# Fitting a nanobody to a DUF192 domain

How can a binder grip a surface where small nonpolar side chains lie among charges and exposed loop backbone? It must cover the hydrocarbon without stranding polar groups away from water or a partner. This is the problem posed by a site on the DUF192 domain-containing protein from Rosistilla. All structures and binding changes here are computed predictions, not laboratory measurements.

Target sequence: MNDLNPYASPPPIEESPGLLMHRDTRVARGLLHRTITFAEPFQAQLDYDGKYFRQRVYVGQICVWHRISWLRIHPRIDFVWPAEVAGTAKPGRIEMKFNHLLQIVRFTVYCDGVVIYDERKGMLTTA

Starting nanobody: DVQLQASGGGSVQAGGSLRLSCVASQNLFIGAILGWYRQVPGSQRERVALILLSLKLYAGSVEGRFTISRDNAKNSIYLQMNNLKPEDSAVYYCRALDGGEYWGQGTQVTVSS

Here is the predicted structure of the unmutated complex.
């Protein structure tokens, strides 16, 4: 189950049905980084940072997941949304796909099995 | 353009129950974010409950007492309100986020001691 190989081309990104996002949702993107500020379904800031041979996920100031990525980049991250943002603690997931240059080409965020963010075209429209 | 019509409000004694309904004028996208909000005069509108597919979220003050649900065949969302308290008195609005943001005109809930 080692789907991430720095020397192999990642598969093409599959399109998925869209989640309409509130106009106040903001995303900052980098090669190994995403900062997503949600307005819906709840107010939260999710930070993913894959720099310096580590993968880290923060919700606000709380580190919810961390792994040293020296030999392997984890494309699927299971974490917990704190009750502080979700009302009660909820299981969370980040799924990523990478291109042949090891750049993030798809970033999907789940809350309790439901997609709440997906950066494919058509998924991130504002009304 | 989507129009939402909320109903089911009324007066009830503390400890009682009410069920609010909100009907959309046309089919909503299955991934739409639907919810109930409430407002008392002089305050900002606050979220009470939200449903997105199988995900349900509630304000802490109503957790365990209120239940949001959705009936896609009827283009409707519901808010079952149990064990009502005087502080639940407000105008309740349904909201749909489906390409645009749409609001119902509200239904008054009054809970007396």
């Amino acid at each position: 189950m080692n789907d991430l190989n720095p020397y192999a081309s990642p598969p093409p990104i599959e399109e998925s049905p869209g989640l309409l996002m509130h106009r106040d949702t903001r995303v900052a993107r980098g090669l190994l980084h995403r900062t997503i500020t949600f307005a819906e379904p709840f107010q939260a800031q999710l930070d993913y940072d894959g720099k310096y041979f580590r993968q880290r996920v923060y919700v606000g100031q709380i580190c919810v997941w961390h792994r040293i990525s020296w030999l392997r980049i984890h494309p699927r991250i299971d974490f917990v949304w704190p009750a502080e943002v979700a009302g009660t603690a909820k299981p969370g997931r980040i799924e990523m796909k990478f291109n042949h240059l090891l750049q993030i080409v798809r970033f999907t965020v789940y809350c309790d099995g439901v997609v709440i963010y997906d950066e494919r075209k058509g998924m991130l429209t504002t009304a | 353009d989507v129009q939402l019509q909320a109903s089911g409000g009324g007066s009830v004694q503390a400890g009682g129950s009410l069920r609010l309904s909100c009907v959309a004028s046309q089919n909503l996208f299955i991934g739409a974010i639907l919810g109930w909000y409430r407002q008392v005069p002089g305050s900002q509108r606050e979220r009470v409950a939200l449903i997105l597919l199988s995900l349900k979220l509630y304000a802490g003050s109503v957790e365990g007492r209120f239940t949001i649900s959705r009936d896609n065949a009827k283009n409707s969302i519901y808010l079952q309100m149990n064990n009502l308290k005087p502080e639940d008195s407000a105008v309740y609005y349904c909201r749909a986020l489906d390409g645009g943001e749409y609001w119902g005109q509200g239904t008054q809930v009054t809970v007396s001691s």

Numbering runs sequentially along each chain, not by an antibody scheme. The nanobody's CDR2 leucines cover target P41, F42, K90, C111 and V114. In CDR3, R95 forms a salt bridge with target E40, while framework R47 hydrogen-bonds to the backbone of target P41. Each variant mutates the baseline, the best nanobody so far.

## Variant 1: L50→F and S54→L

In CDR2, L50 rests on target P41 and S54 grazes target V114. The pair is predicted to be very damaging. No reliable pose emerges, so crowding by the larger side chains is only a possibility.

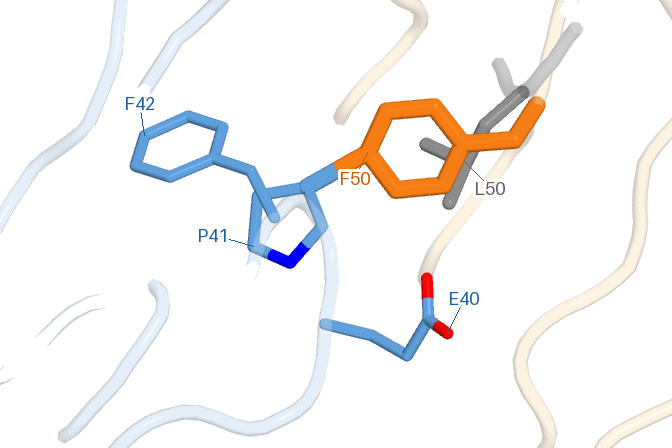
L50→F near target E40, P41 and F42, with the old side chain gray, the new orange and the target's residues blue. Dashes in these pictures mark polar contacts in a single prediction; some don't hold up in repeat predictions, and the text doesn't count them.

## Variant 2: S54→R and L55→M

S54 lies at the edge of target V114, whereas L55 nestles against target P41, C111 and V114. Predicted binding is weaker. The pose is uncertain, but flexible methionine may fill this patch less well than branched leucine.

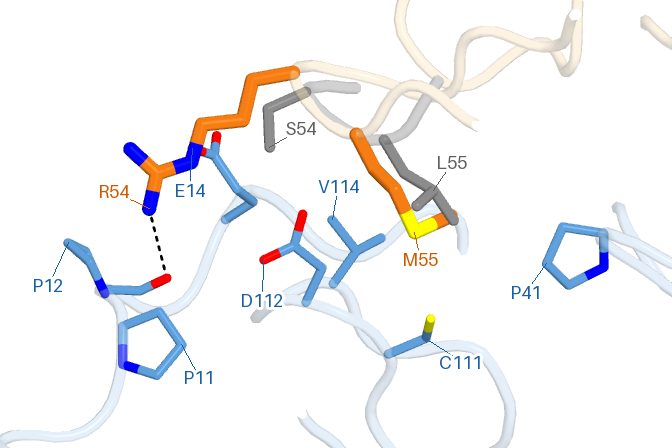
L55→M and S54→R near target P41, C111, D112 and V114.

## Variant 3: L53→R and S54→R

L53 leans on target V114, which S54 only brushes. The mutations are predicted to be tolerated, and the baseline stays. In a shifted pose, R53 has no steady contact, but R54 meets V114 and hydrogen-bonds to the backbone of target G113, perhaps compensating.

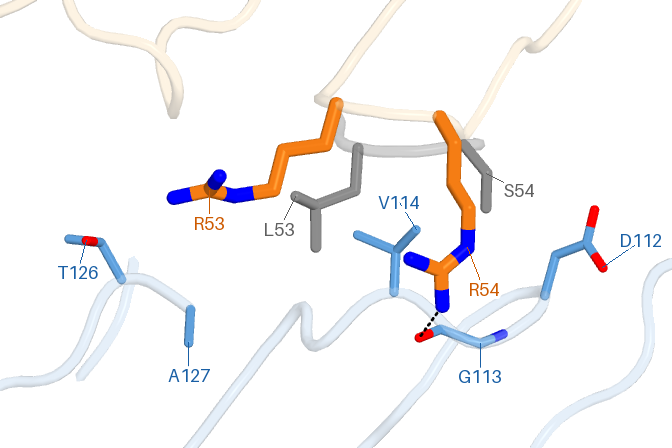
L53→R and S54→R near target D112, G113 and V114.

## Variant 4: L50→Y and L55→D

Both leucines touch target P41, and L55 also reaches target C111 and V114. A large predicted loss follows, with no dependable pose. Burying aspartate against nonpolar groups would cost it its water shell, though tyrosine's bulk may also matter.

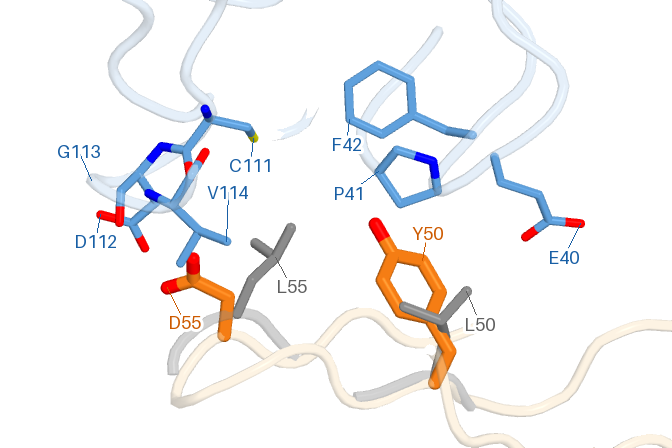
L55→D and L50→Y, laid onto the earlier pose, near target P41, C111 and V114.

## Variant 5: S54→T and D98→S

S54 skims target V114, and D98 in CDR3 has no steady partner on the target. This combination is predicted to be advantageous and becomes the baseline. T54 lightly touches target D112 and V114, while S98 remains out of contact. Removing a negative charge may suit an acidic site, but neither mutation is tested alone.

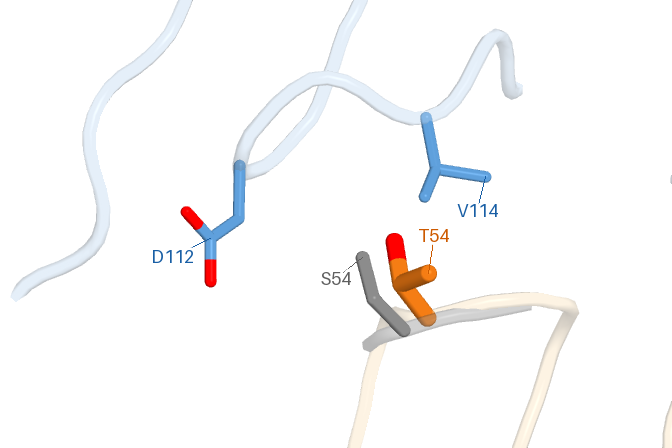
S54→T beside target D112 and V114.

## Variant 6: L52→Y and K56→I

In CDR2, L52 lies against target V114, and the backbone of K56 hydrogen-bonds to target K90. Predicted binding is stronger, and both mutations carry forward. The two contacts persist as the pose shifts, with binder L57 settling against K90. Tyrosine may offer a broader packing surface, and removing the binder's lysine may ease repulsion from K90.

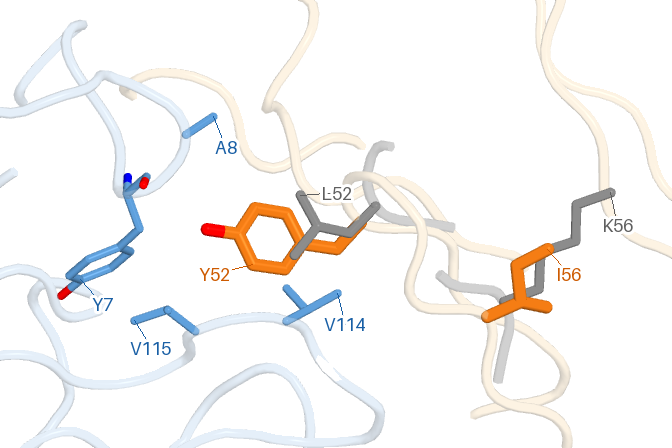
L52→Y and K56→I near target Y7, A8, V114 and V115, with the old binder laid onto the new pose.

## Variant 7: G31→A and A59→M

Neither G31 in CDR1 nor A59 in CDR2 steadily touches the target. The result is a predicted gain, and both mutations join the baseline. A31 still has no partner, M59 grazes target G87, and in the shifted pose framework E63 hydrogen-bonds to target T88. The benefit may be indirect, since alanine restricts a backbone that glycine leaves flexible.

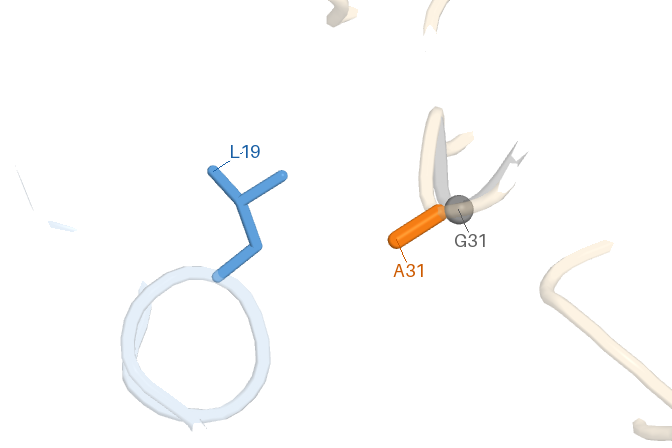
G31→A near target L19, with the old binder laid onto the new pose.

## Variant 8: Y52→Q and L55→N

Y52 and L55 both cover target V114, with L55 extending to target P41 and C111. Predicted binding is much weaker, and the nanobody cannot be placed reliably. Polar amides are probably poor partners for this nonpolar patch.

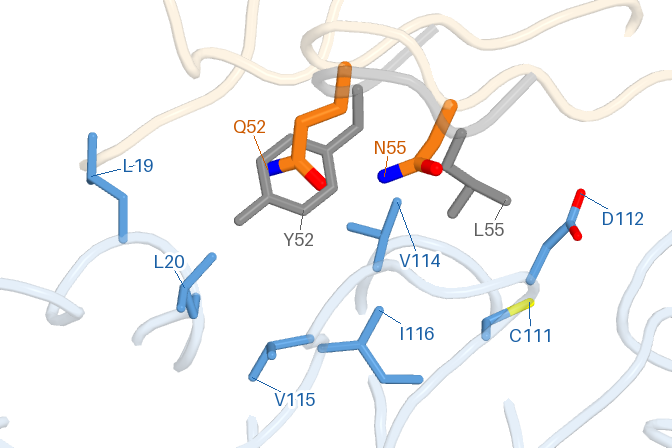
L55→N and Y52→Q, laid onto the earlier pose, near target L20, C111 and V114.

## Variant 9: I33→L and T54→I

I33 in CDR1 sits against target E40, and T54 brushes target V114. These mutations are predicted to be severely damaging, leaving no trustworthy pose. Altered branching at 33 or the lost hydroxyl at 54 could be responsible.

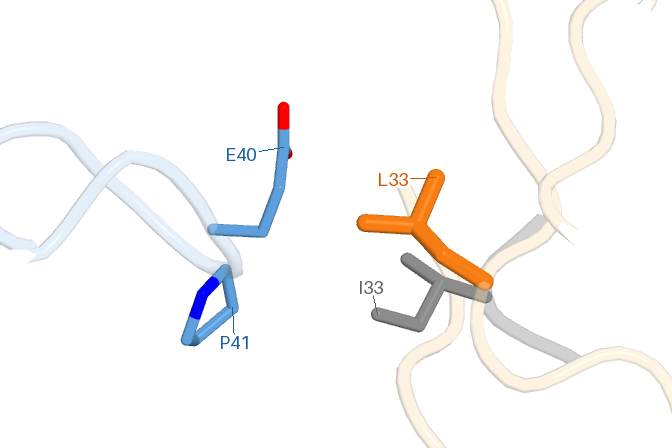
I33→L beside target E40 and P41.

## Variant 10: N27→A and R95→K

N27 in CDR1 has no lasting target contact, while R95 pairs with target E40. There is a large predicted loss. K95 keeps the salt bridge and binder R47 adds another to E40, but the pose shifts, breaking hydrogen bonds from binder G60 to target G87 and binder E63 to target T88. Arginine's reach may help align the wider interface.

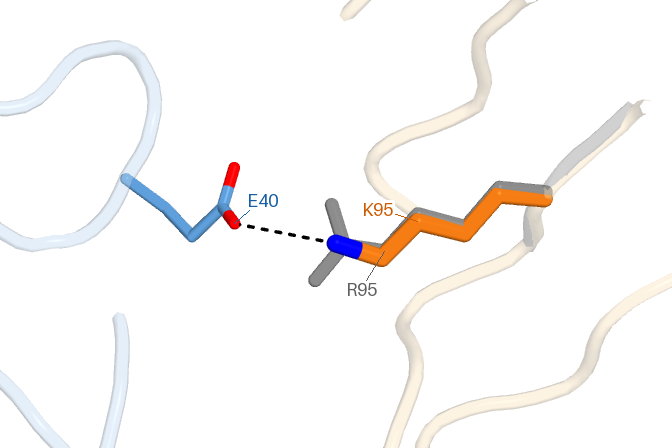
R95→K beside target E40.

## Variant 11: A31→G and Y52→L

A31 makes no steady contact, and Y52 rests on target V114. Restoring both starting residues is predicted to be damaging. L52 still meets V114 in a shifted pose. At least one of alanine and tyrosine appears useful, although the contacts do not show why.

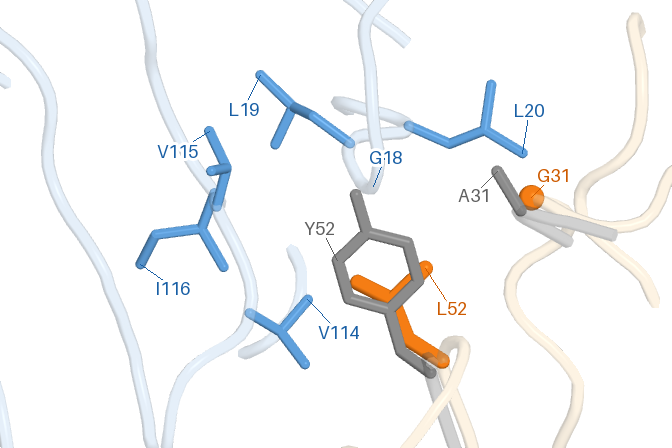
Y52→L and A31→G near target L19, L20 and V114.

## Variant 12: A31→G and Y52→W

Again the mutations replace noncontacting A31 and the tyrosine on target V114. Predicted binding weakens. W52 reaches target L20, E40, P41 and I116 instead, and binder R47 hydrogen-bonds to the backbone of target A86. These additions may not repay leaving V114 or loosening CDR1 with glycine.

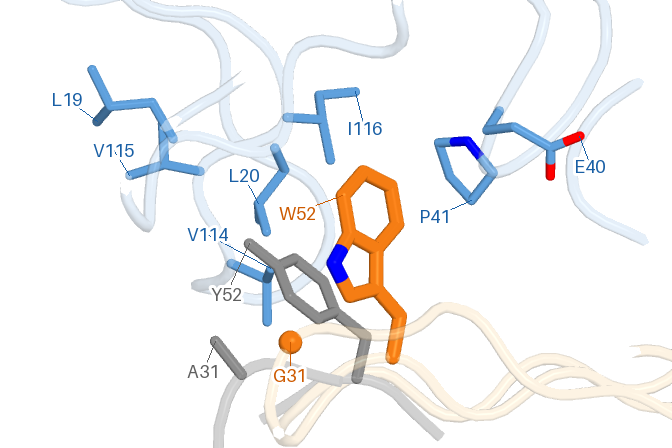
Y52→W and A31→G near target L20, E40, P41, V114 and I116.

## Variant 13: Y52→V and I56→L

Y52 covers target V114, and I56 bonds through its backbone to target K90. The predicted loss is large. L56 retains that bond, but V52 hardly reaches V114, and the shifted pose loses the backbone bond between binder G60 and target G87. Valine may be too short here.

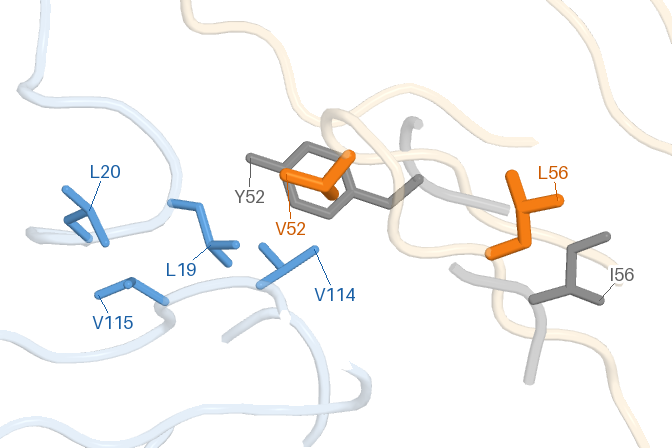
Y52→V and I56→L near target L19, L20, V114 and V115.

## Variant 14: Y52→F and L55→I

Y52 contacts target V114, while L55 spans target P41, C111 and V114. The pair is predicted to be highly damaging, and the pose is unresolved. Both positions remain hydrophobic, suggesting that tyrosine's hydroxyl or leucine's shape matters.

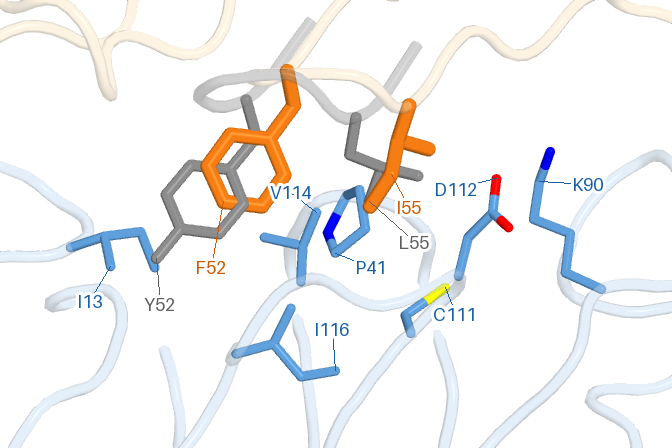
L55→I and Y52→F near target P41, C111, V114 and I116.

## Variant 15: N27→A and L55→I

The same mutation of L55, over target P41, C111 and V114, now accompanies one at noncontacting N27. Predicted binding is far weaker. The nanobody adopts a different pose, with I55 on target L20, V114 and V115. Branching nearer the backbone may fit the original patch poorly, though N27→A could contribute.

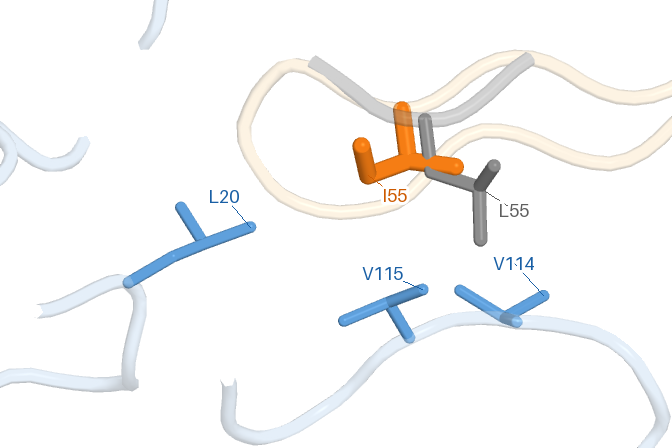
L55→I near target L20, V114 and V115, with the old binder laid onto the new pose.

## Variant 16: F29→M and L50→D

F29 in CDR1 has no stable target contact, and L50 lies on target P41. This brings a heavy predicted loss and no credible pose. A carboxylate probably cannot replace leucine against proline's hydrocarbon ring.

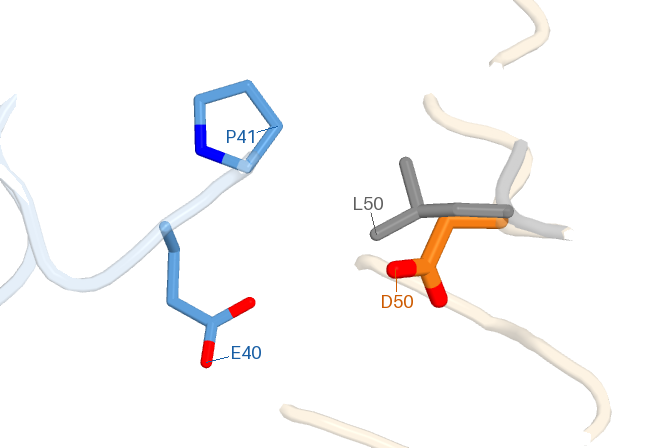
L50→D, laid onto the earlier pose, beside target E40 and P41.

## Variant 17: A31→W and Y58→L

A31 lacks a target partner, while Y58 in CDR2 skims target A86, G87 and T88. Predicted binding is much weaker. W31 finds target P10 and P11, and L58 keeps the light contacts, but binder E63 loses its hydrogen bond to T88. Accommodating the large indole may drive the accompanying shift in pose.

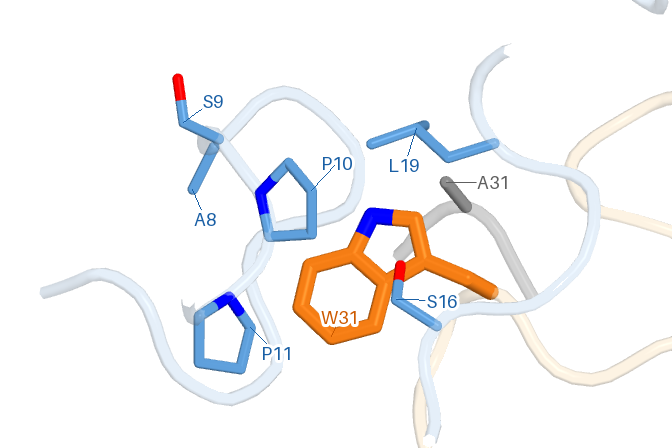
A31→W near target P10, P11 and L19.

## Variant 18: N27→W and L55→S

N27 makes no consistent contact, whereas L55 covers target P41, C111 and V114. The mutations are predicted to be very damaging, with no reliable placement. Small, polar serine would probably leave that patch underfilled, though tryptophan's share is unknown.

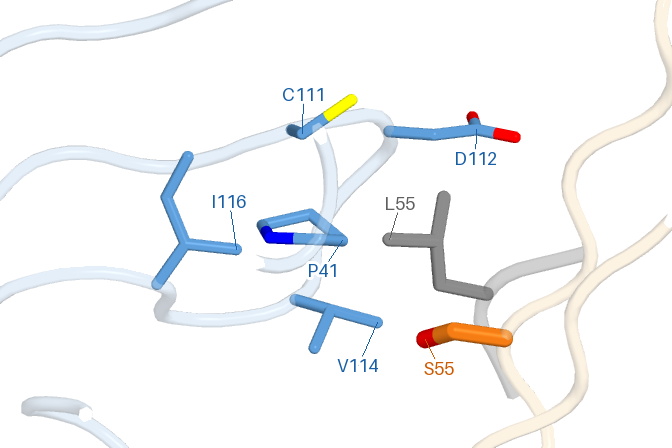
L55→S, laid onto the earlier pose, near target P41, C111 and V114.

## Variant 19: A31→V and T54→A

A31 has no steady hold on the target, and T54 just reaches target V114. The outcome is a predicted loss. V31 stays out of contact and A54 still grazes V114, so the contacts offer no explanation.

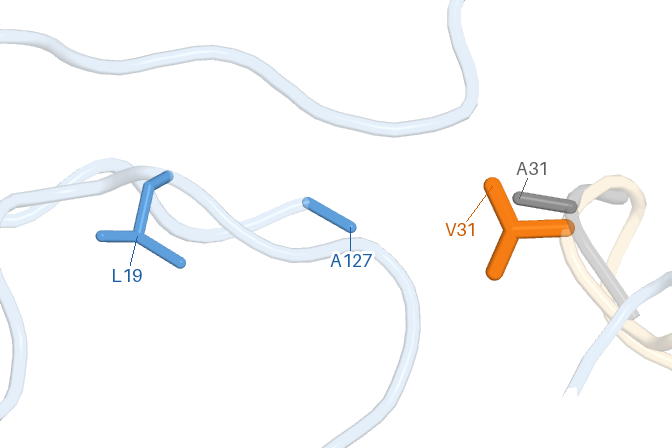
A31→V near target L19 and A127.

## The resulting design

The best design is variant 7, carrying G31→A, L52→Y, S54→T, K56→I, A59→M and D98→S. Its predicted binding is much stronger than the starting nanobody's, although confidence in the modelled interface is only moderate.

Final nanobody: DVQLQASGGGSVQAGGSLRLSCVASQNLFIAAILGWYRQVPGSQRERVALIYLTLILYMGSVEGRFTISRDNAKNSIYLQMNNLKPEDSAVYYCRALSGGEYWGQGTQVTVSS

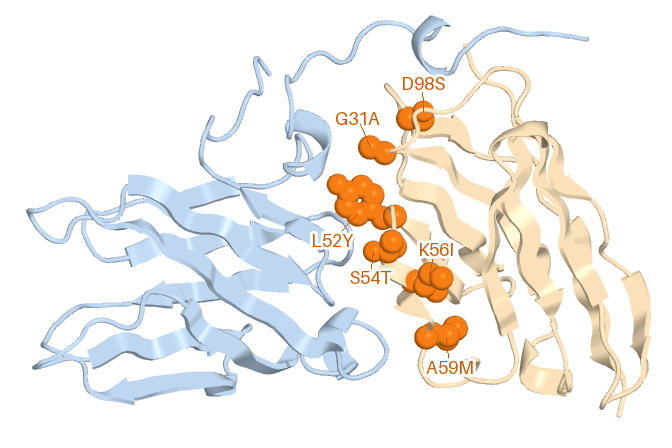
The whole final complex, with the target pale blue, the binder pale orange and side chains that differ from the start as orange spheres.

## What this target wants from a binder

The predictions favor a closely shaped nonpolar CDR2 surface: L50 on target P41, Y52 and L53 on target V114, L55 across target P41, C111 and V114, and L57 against target P41, F42 and K90. Every variant replacing L50 or L55 brings a predicted loss, as does every one replacing Y52, whereas L53 can give way when arginines occupy both 53 and 54.

Around this core, binder I33 and L97 rest against target E40, which pairs with binder R95. Hydrogen bonds link binder R47 to the backbone of target P41, binder E63 to target T88, and the backbones of binder I56 and G60 to target K90 and G87, respectively. Alanine at binder position 31 and threonine at 54 belong to the favored combination despite little direct contact.

Because mutations come in pairs, these individual preferences remain inferences. The predictions argue against polar or charged replacements for L50 and L55, against assuming that similar side chains are interchangeable, and against adding contacts at the expense of the hydrogen bonds to target G87 and T88.